# A nanobody on a helical face of an alpha-beta barrel protein

The surface we are looking at is a largely helical patch, where acidic and polar side chains lie beside exposed hydrophobic ones. It belongs to a stress responsive alpha-beta barrel domain protein from Puniceicoccales, and our binder is a nanobody.

The target: MLVHTVLFWLNKDVDGPGQTDFRIALESLKSIETAEAVYIGVPAPTEERPVVDTSYDFALTCIFKSIADHDAYQDHPIHHQFLAENKEKFKRVKVFDAQ

The starting binder: EVQLQESGGGLVQAGGSLRLSCAASGSTSSIKIMGWYRQAPGKQREVVAVITRRGTPNYVDSVKGRFTISRDNAKNTVYLQMNSLKPEDTAVYYCNVLLDSPLYEFEWGKGTLVTVSS

The predicted pose of the binder on its target:
Amino acid sequence: MLVHTVLFWLNKDVDGPGQTDFRIALESLKSIETAEAVYIGVPAPTEERPVVDTSYDFALTCIFKSIADHDAYQDHPIHHQFLAENKEKFKRVKVFDAQ
Amino acid sequence: EVQLQESGGGLVQAGGSLRLSCAASGSTSSIKIMGWYRQAPGKQREVVAVITRRGTPNYVDSVKGRFTISRDNAKNTVYLQMNSLKPEDTAVYYCNVLLDSPLYEFEWGKGTLVTVSS
Repeated sequence: MLVHTVLFWLNKDVDGPGQTDFRIALESLKSIETAEAVYIGVPAPTEERPVVDTSYDFALTCIFKSIADHDAYQDHPIHHQFLAENKEKFKRVKVFDAQ
Repeated sequence: EVQLQESGGGLVQAGGSLRLSCAASGSTSSIKIMGWYRQAPGKQREVVAVITRRGTPNYVDSVKGRFTISRDNAKNTVYLQMNSLKPEDTAVYYCNVLLDSPLYEFEWGKGTLVTVSS
């Protein structure tokens, strides 16, 4: 089981409609069948603590049965389109892959 | 820098076939993935198919079984064989490459028009 977590910081020039479009683009990744689960979120209103980082705009968490399924997800046309259409919105991206 | 030159578009009757080609030149060793997109009148541009450096093809559902993407790495050329064409396939088709860089850099062709008449 591979847990693939991506945190996105968007450029400041991405306005409200642009953030909505980005959420929709992330939702399109759910159509990629090699992922067991795809979760999309924003910083949650849990108790503020020094170790809690709420500076990101969106979080994407994908669950894969294997690294091979992750690699198939990365090569999928929908994932390619997501990057092609949205990479200019990224200020910063961090990826955490755990198993 | 990578430059892309598309060819093979045209007018075809429904049920017919076309083969698109896209030749890449310049810094082609940096190309990671090659692909085809299309944009129908009044619609957003959408991915059709992509192919990895190793030749692994992937398709969107709407073209599976009808379209075949292939790649000649020696010529840095990607092909799209389009069979059983439908009027819904009418669009400007764009070649695209994803460069092997930390910034996910893309290069696009100018497009080639495919018109499928009923």

Every complex here is a computed model, and every outcome a prediction drawn from such models. Numbering runs sequentially along each chain, without an antibody scheme.

At the outset, the binder's Ile33, Tyr37, Val50, Leu98 and Phe106 surround target His80, while its Val47, Val50 and Asn58 cover target Pro77. This design is our first running best, and each mutant is built on the running best of the moment.

## p.Tyr104Phe

We begin in CDR3, where Tyr104 rests against target Leu83 and Lys87. With p.Tyr104Phe in place, the binder is predicted to roughly match the running best, so tyrosine stays. The new ring touches target Leu83 and Phe90, and binder Phe106 picks up Lys87. The hydroxyl seems dispensable.

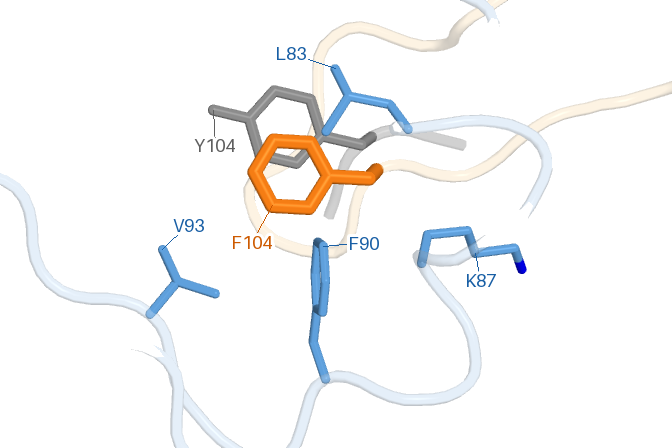
p.Tyr104Phe, old side chain gray and new orange, with target Leu83, Lys87, Phe90 and Val93 in blue. In every panel, a dashed line is a polar contact in that particular model; the text follows the consensus of the predictions, so the two can differ.

## p.Val50Gly

Val50, in CDR2, lies against target Pro77 and His80. We assess binding for p.Val50Gly, and it is predicted to be far weaker. No reliable docking emerges. Glycine probably leaves a hollow where valine bridged two rings.

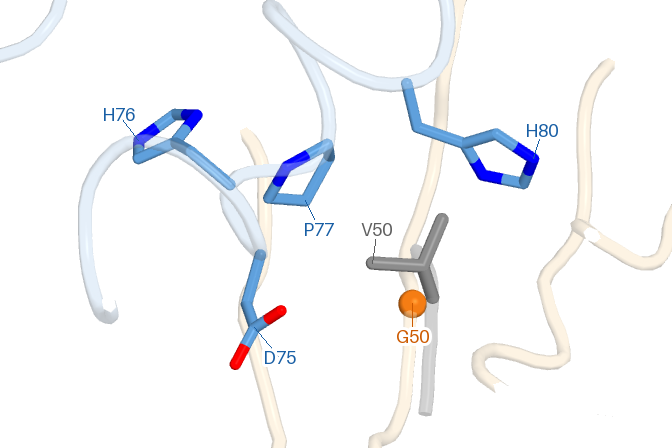
p.Val50Gly beside target Asp75, His76, Pro77 and His80.

## p.Asn96Leu

Asn96, in CDR3, only grazes target His80. Against the target, p.Asn96Leu makes for a far worse predicted binder, with no dependable placement. So faint a contact explains little; perhaps this spot needs a polar side chain.

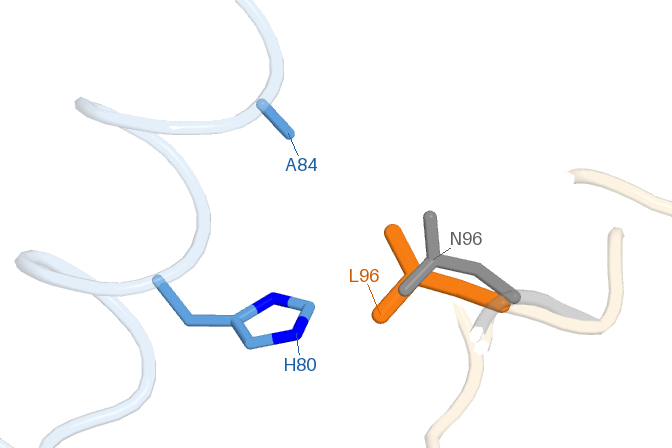
p.Asn96Leu laid onto the earlier design's pose, with target His80 and Ala84.

## p.Leu103Tyr

Leu103, also in CDR3, brushes target Lys87. Under p.Leu103Tyr, predicted affinity hardly moves. A hydrogen bond involving backbone forms with Lys87, but apparently adds little at this edge, and we keep leucine.

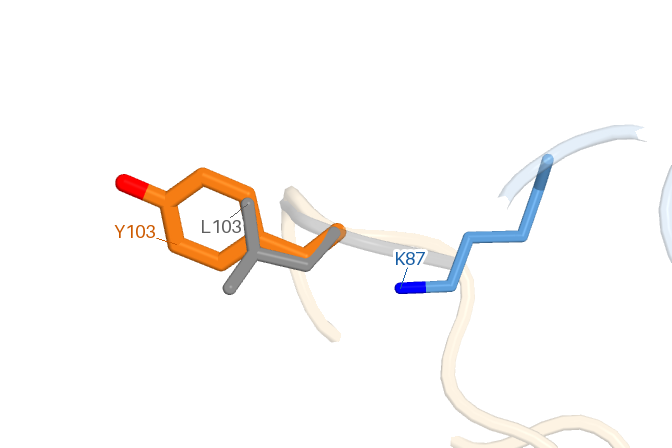
p.Leu103Tyr beside target Lys87.

## p.Ile33Met

Ile33, in CDR1, sits against target His80. Upon p.Ile33Met, the complex is predicted to form more readily, and this becomes the running best. Methionine reaches target Asp75 as well as His80, and binder Tyr37 gains a hydrogen bond to the His80 backbone. A longer, unbranched chain seems to fit more comfortably.

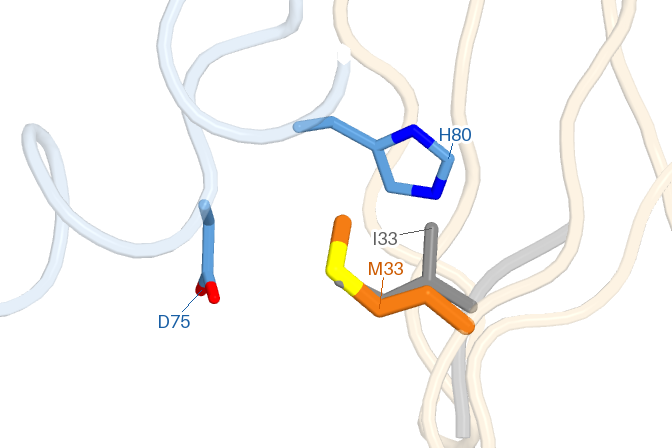
p.Ile33Met beside target Asp75 and His80.

## p.Tyr104Phe with Met33 present

Tyr104 now contacts target Leu83 and Phe90. For the complex, p.Tyr104Phe is predicted to be about affinity-neutral, and we set it aside. Phenylalanine also reaches target Val93, but an extra contact need not bring a gain.

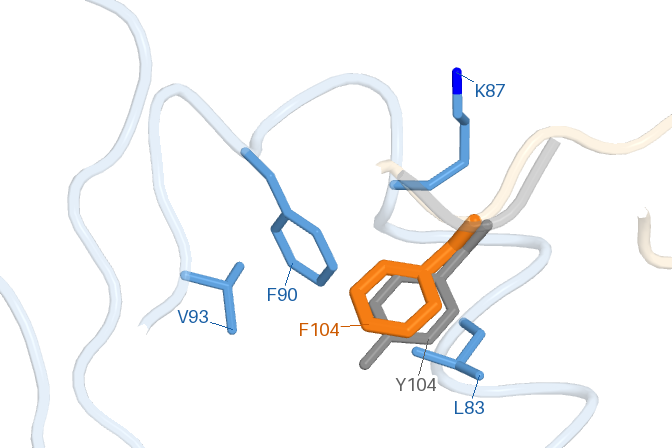
p.Tyr104Phe beside target Leu83, Lys87, Phe90 and Val93.

## p.Tyr59Lys and p.Tyr104His

Tyr59, in CDR2, skims target Pro77, while Tyr104 leans on target Leu83 and Phe90. With both replacements in place, the binder is expected to fall far short of the running best. Its position becomes uncertain. Histidine may be too polar for those neighbors, or lysine may disturb CDR2; we cannot separate the two.

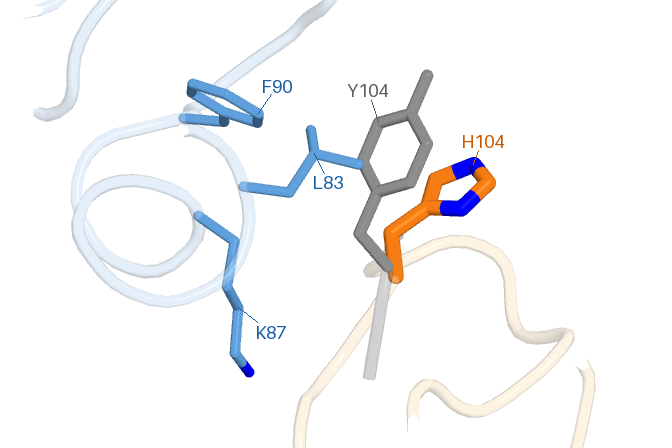
p.Tyr104His laid onto the earlier design's pose, with target Leu83, Lys87 and Phe90.

## p.Leu98Arg

Leu98, in CDR3, now has only a glancing contact with target His80. When we assess p.Leu98Arg, the mutant is predicted to bind far less strongly, and finds no trustworthy arrangement. A long, charged side chain may be hard to accommodate in the crowd around His80.

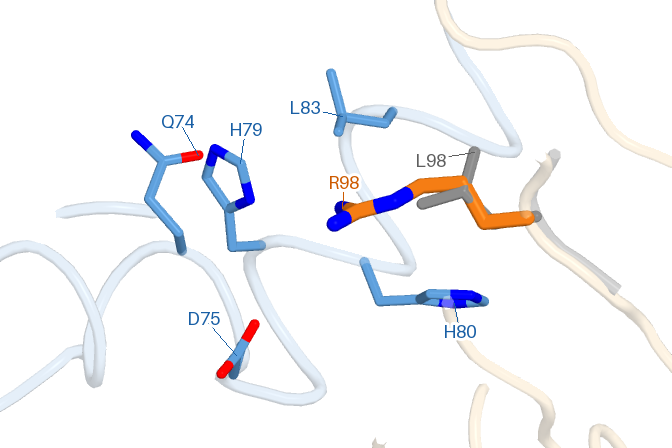
p.Leu98Arg beside target Gln74, Asp75, His79, His80 and Leu83.

## p.Met33Phe

Back in CDR1, Met33 spans target Asp75 and His80. Here p.Met33Phe makes for a much poorer predicted binder, without a convincing complex. A rigid ring probably cannot settle where methionine bends to fit.

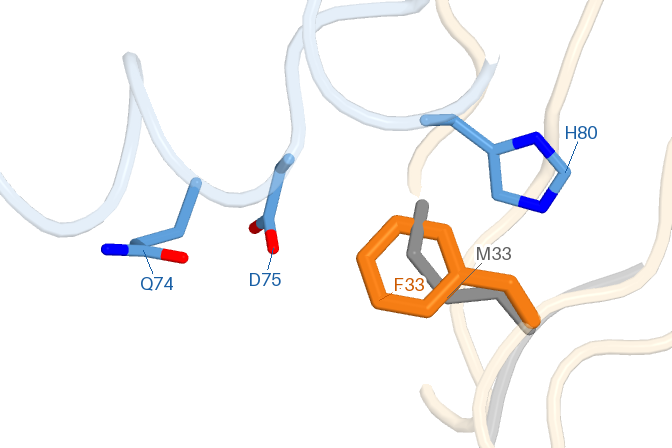
p.Met33Phe beside target Gln74, Asp75 and His80.

## p.Met33Asn

Again we start from Met33, touching target Asp75 and His80. Under p.Met33Asn, computed affinity moves downward, so methionine stays. Asparagine touches His80 and hydrogen bonds to it, but loses Asp75. Reach and nonpolar bulk seem worth more than that bond.

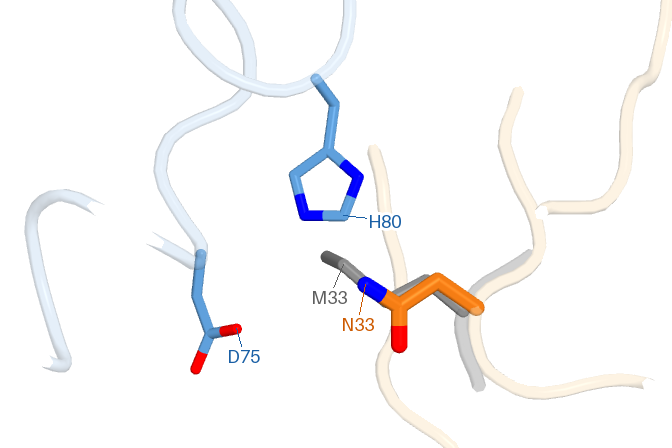
p.Met33Asn beside target Asp75 and His80.

## p.Asn58Lys

Asn58, in CDR2, lies on target Pro77, and in the starting design it also hydrogen bonded to the target's Asp75 backbone. Upon p.Asn58Lys, the complex is predicted to form far less readily, with no clear binding geometry. Despite the nearby acid, a short amide probably suits this close approach better.

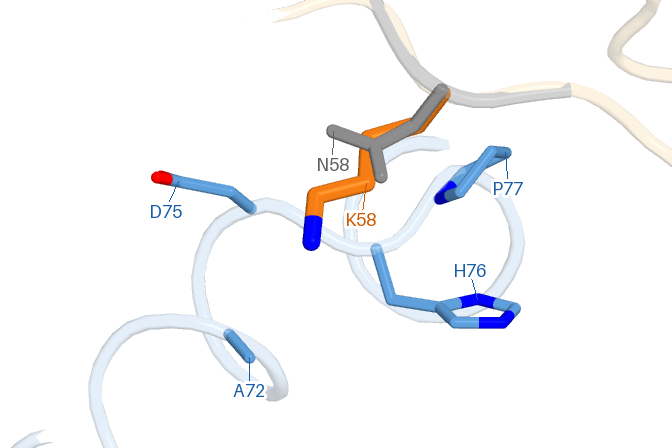
p.Asn58Lys laid onto the earlier design's pose, with target Ala72, Asp75, His76 and Pro77.

## p.Met33Ile and p.Glu105Thr

Met33 meets target Asp75 and His80, whereas Glu105, in CDR3, has no lasting partner on the target. Together, these replacements are predicted to be affinity-reducing, and we keep neither. Isoleucine retains only His80, and threonine stays out of contact. Binder Tyr37 loses target Ala84 and its bond to the His80 backbone. Our earlier comparison at position 33 points to the loss of methionine, though threonine may contribute.

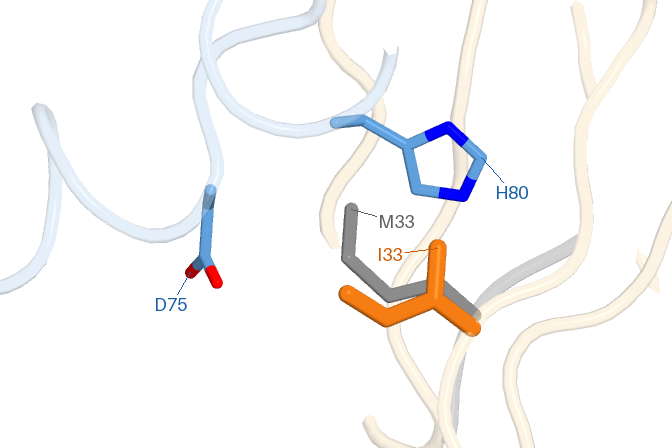
p.Met33Ile beside target Asp75 and His80.

## p.Tyr104Trp

We return to Tyr104, against target Leu83 and Phe90. With p.Tyr104Trp in place, the modeled binder appears about level with the running best, which stands. Tryptophan keeps both contacts and adds target Val93. This patch seems to accept a larger ring without rewarding it.

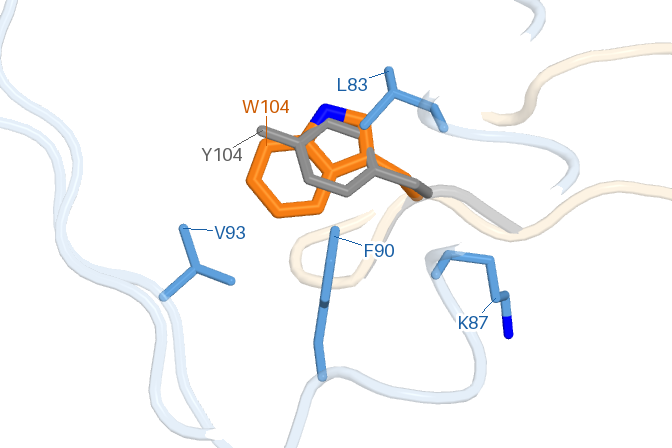
p.Tyr104Trp beside target Leu83, Lys87, Phe90 and Val93.

## p.Tyr59Met and p.Tyr104Phe

Tyr59 is at the fringe of target Pro77, and Tyr104 is on target Leu83 and Phe90. Assessed together, these replacements give stronger predicted binding, and both enter the running best. Each position keeps its contacts, while binder Val60 now meets Pro77. Since p.Tyr104Phe alone was neutral, Met59 may help by letting its neighbor settle closer, but we never see it without Phe104.

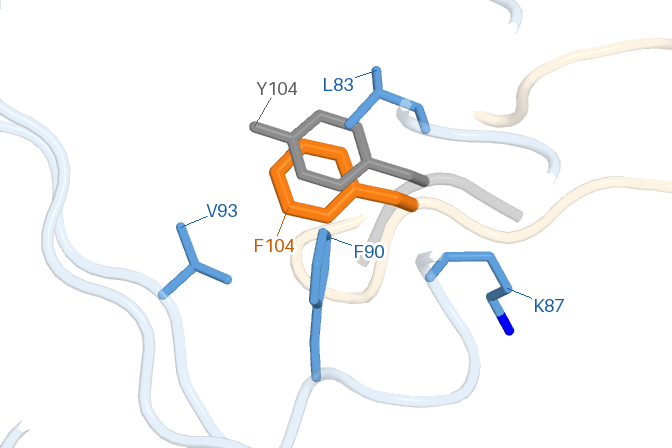
p.Tyr104Phe beside target Leu83, Lys87, Phe90 and Val93.

## p.Asn96Val

Asn96 still makes only slight contact with target His80. Against the target, p.Asn96Val makes for a far worse predicted binder. Valine grazes His80 too, so contacts do not explain the drop. With leucine also disfavored, we may suspect that the amide supports the binder's local structure.

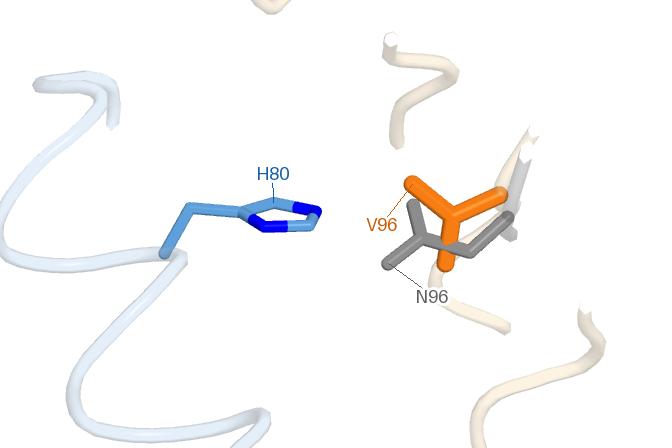
p.Asn96Val beside target His80.

## p.Thr52Gly

Thr52, in CDR2, presses against target Asp75. Under p.Thr52Gly, predicted affinity moves upward, and we carry it forward. Glycine has no persistent target contact, but binder Arg54 now touches target Asp71 and forms a salt bridge with it, and binder Asn58 regains its hydrogen bond to the Asp75 backbone. Removing the side chain plausibly gives the loop room or flexibility to approach these acids.

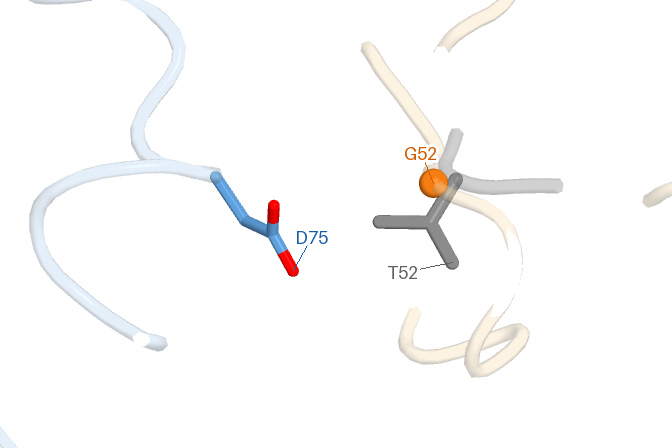
p.Thr52Gly beside target Asp75.

## The overall best design

That mutant is our overall best, carrying p.Ile33Met, p.Thr52Gly, p.Tyr59Met and p.Tyr104Phe. It is predicted to bind far better than the start, through a confidently modeled interface.

Its sequence: EVQLQESGGGLVQAGGSLRLSCAASGSTSSIKMMGWYRQAPGKQREVVAVIGRRGTPNMVDSVKGRFTISRDNAKNTVYLQMNSLKPEDTAVYYCNVLLDSPLFEFEWGKGTLVTVSS

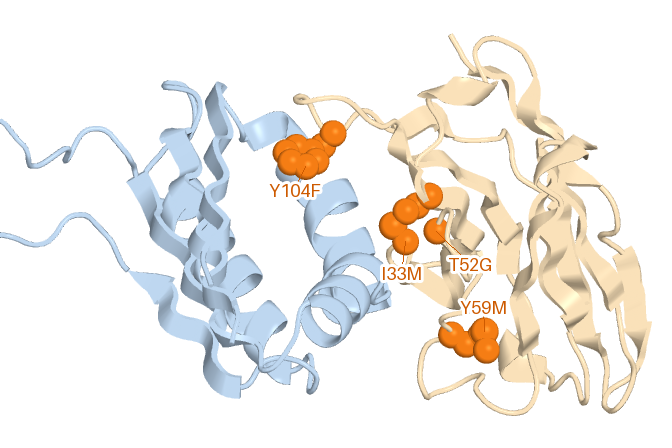
The whole final complex, target pale blue and binder pale orange, with side chains that differ from the start as orange spheres.

## What this target wants

The predictions favor a close, mostly nonpolar fit around target His80 and Pro77. The binder supplies flexible Met33 and compact Val50, with Phe106 against His80 and Val47 and Val60 on Pro77. Its Tyr37 adds hydrogen bonds to target His80 and Gln81. Tyr37, Val47, Val60 and Phe106 were never varied, so their roles rest on modeled contacts alone.

At the acidic end, the models favor glycine at binder position 52, with Arg54 forming salt bridges to target Asp71 and Asp75, and Asn58 bonding to the Asp75 backbone. Over target Leu83 and Phe90, tyrosine, phenylalanine and tryptophan serve about equally at binder position 104. Methionine at 59 is favored in the company of Phe104.

In the binder, the predictions warn against emptying position 50, putting phenylalanine or shorter side chains at 33, trading Asn96 for leucine or valine, placing long positive side chains at 58 or 98, and pairing Lys59 with His104.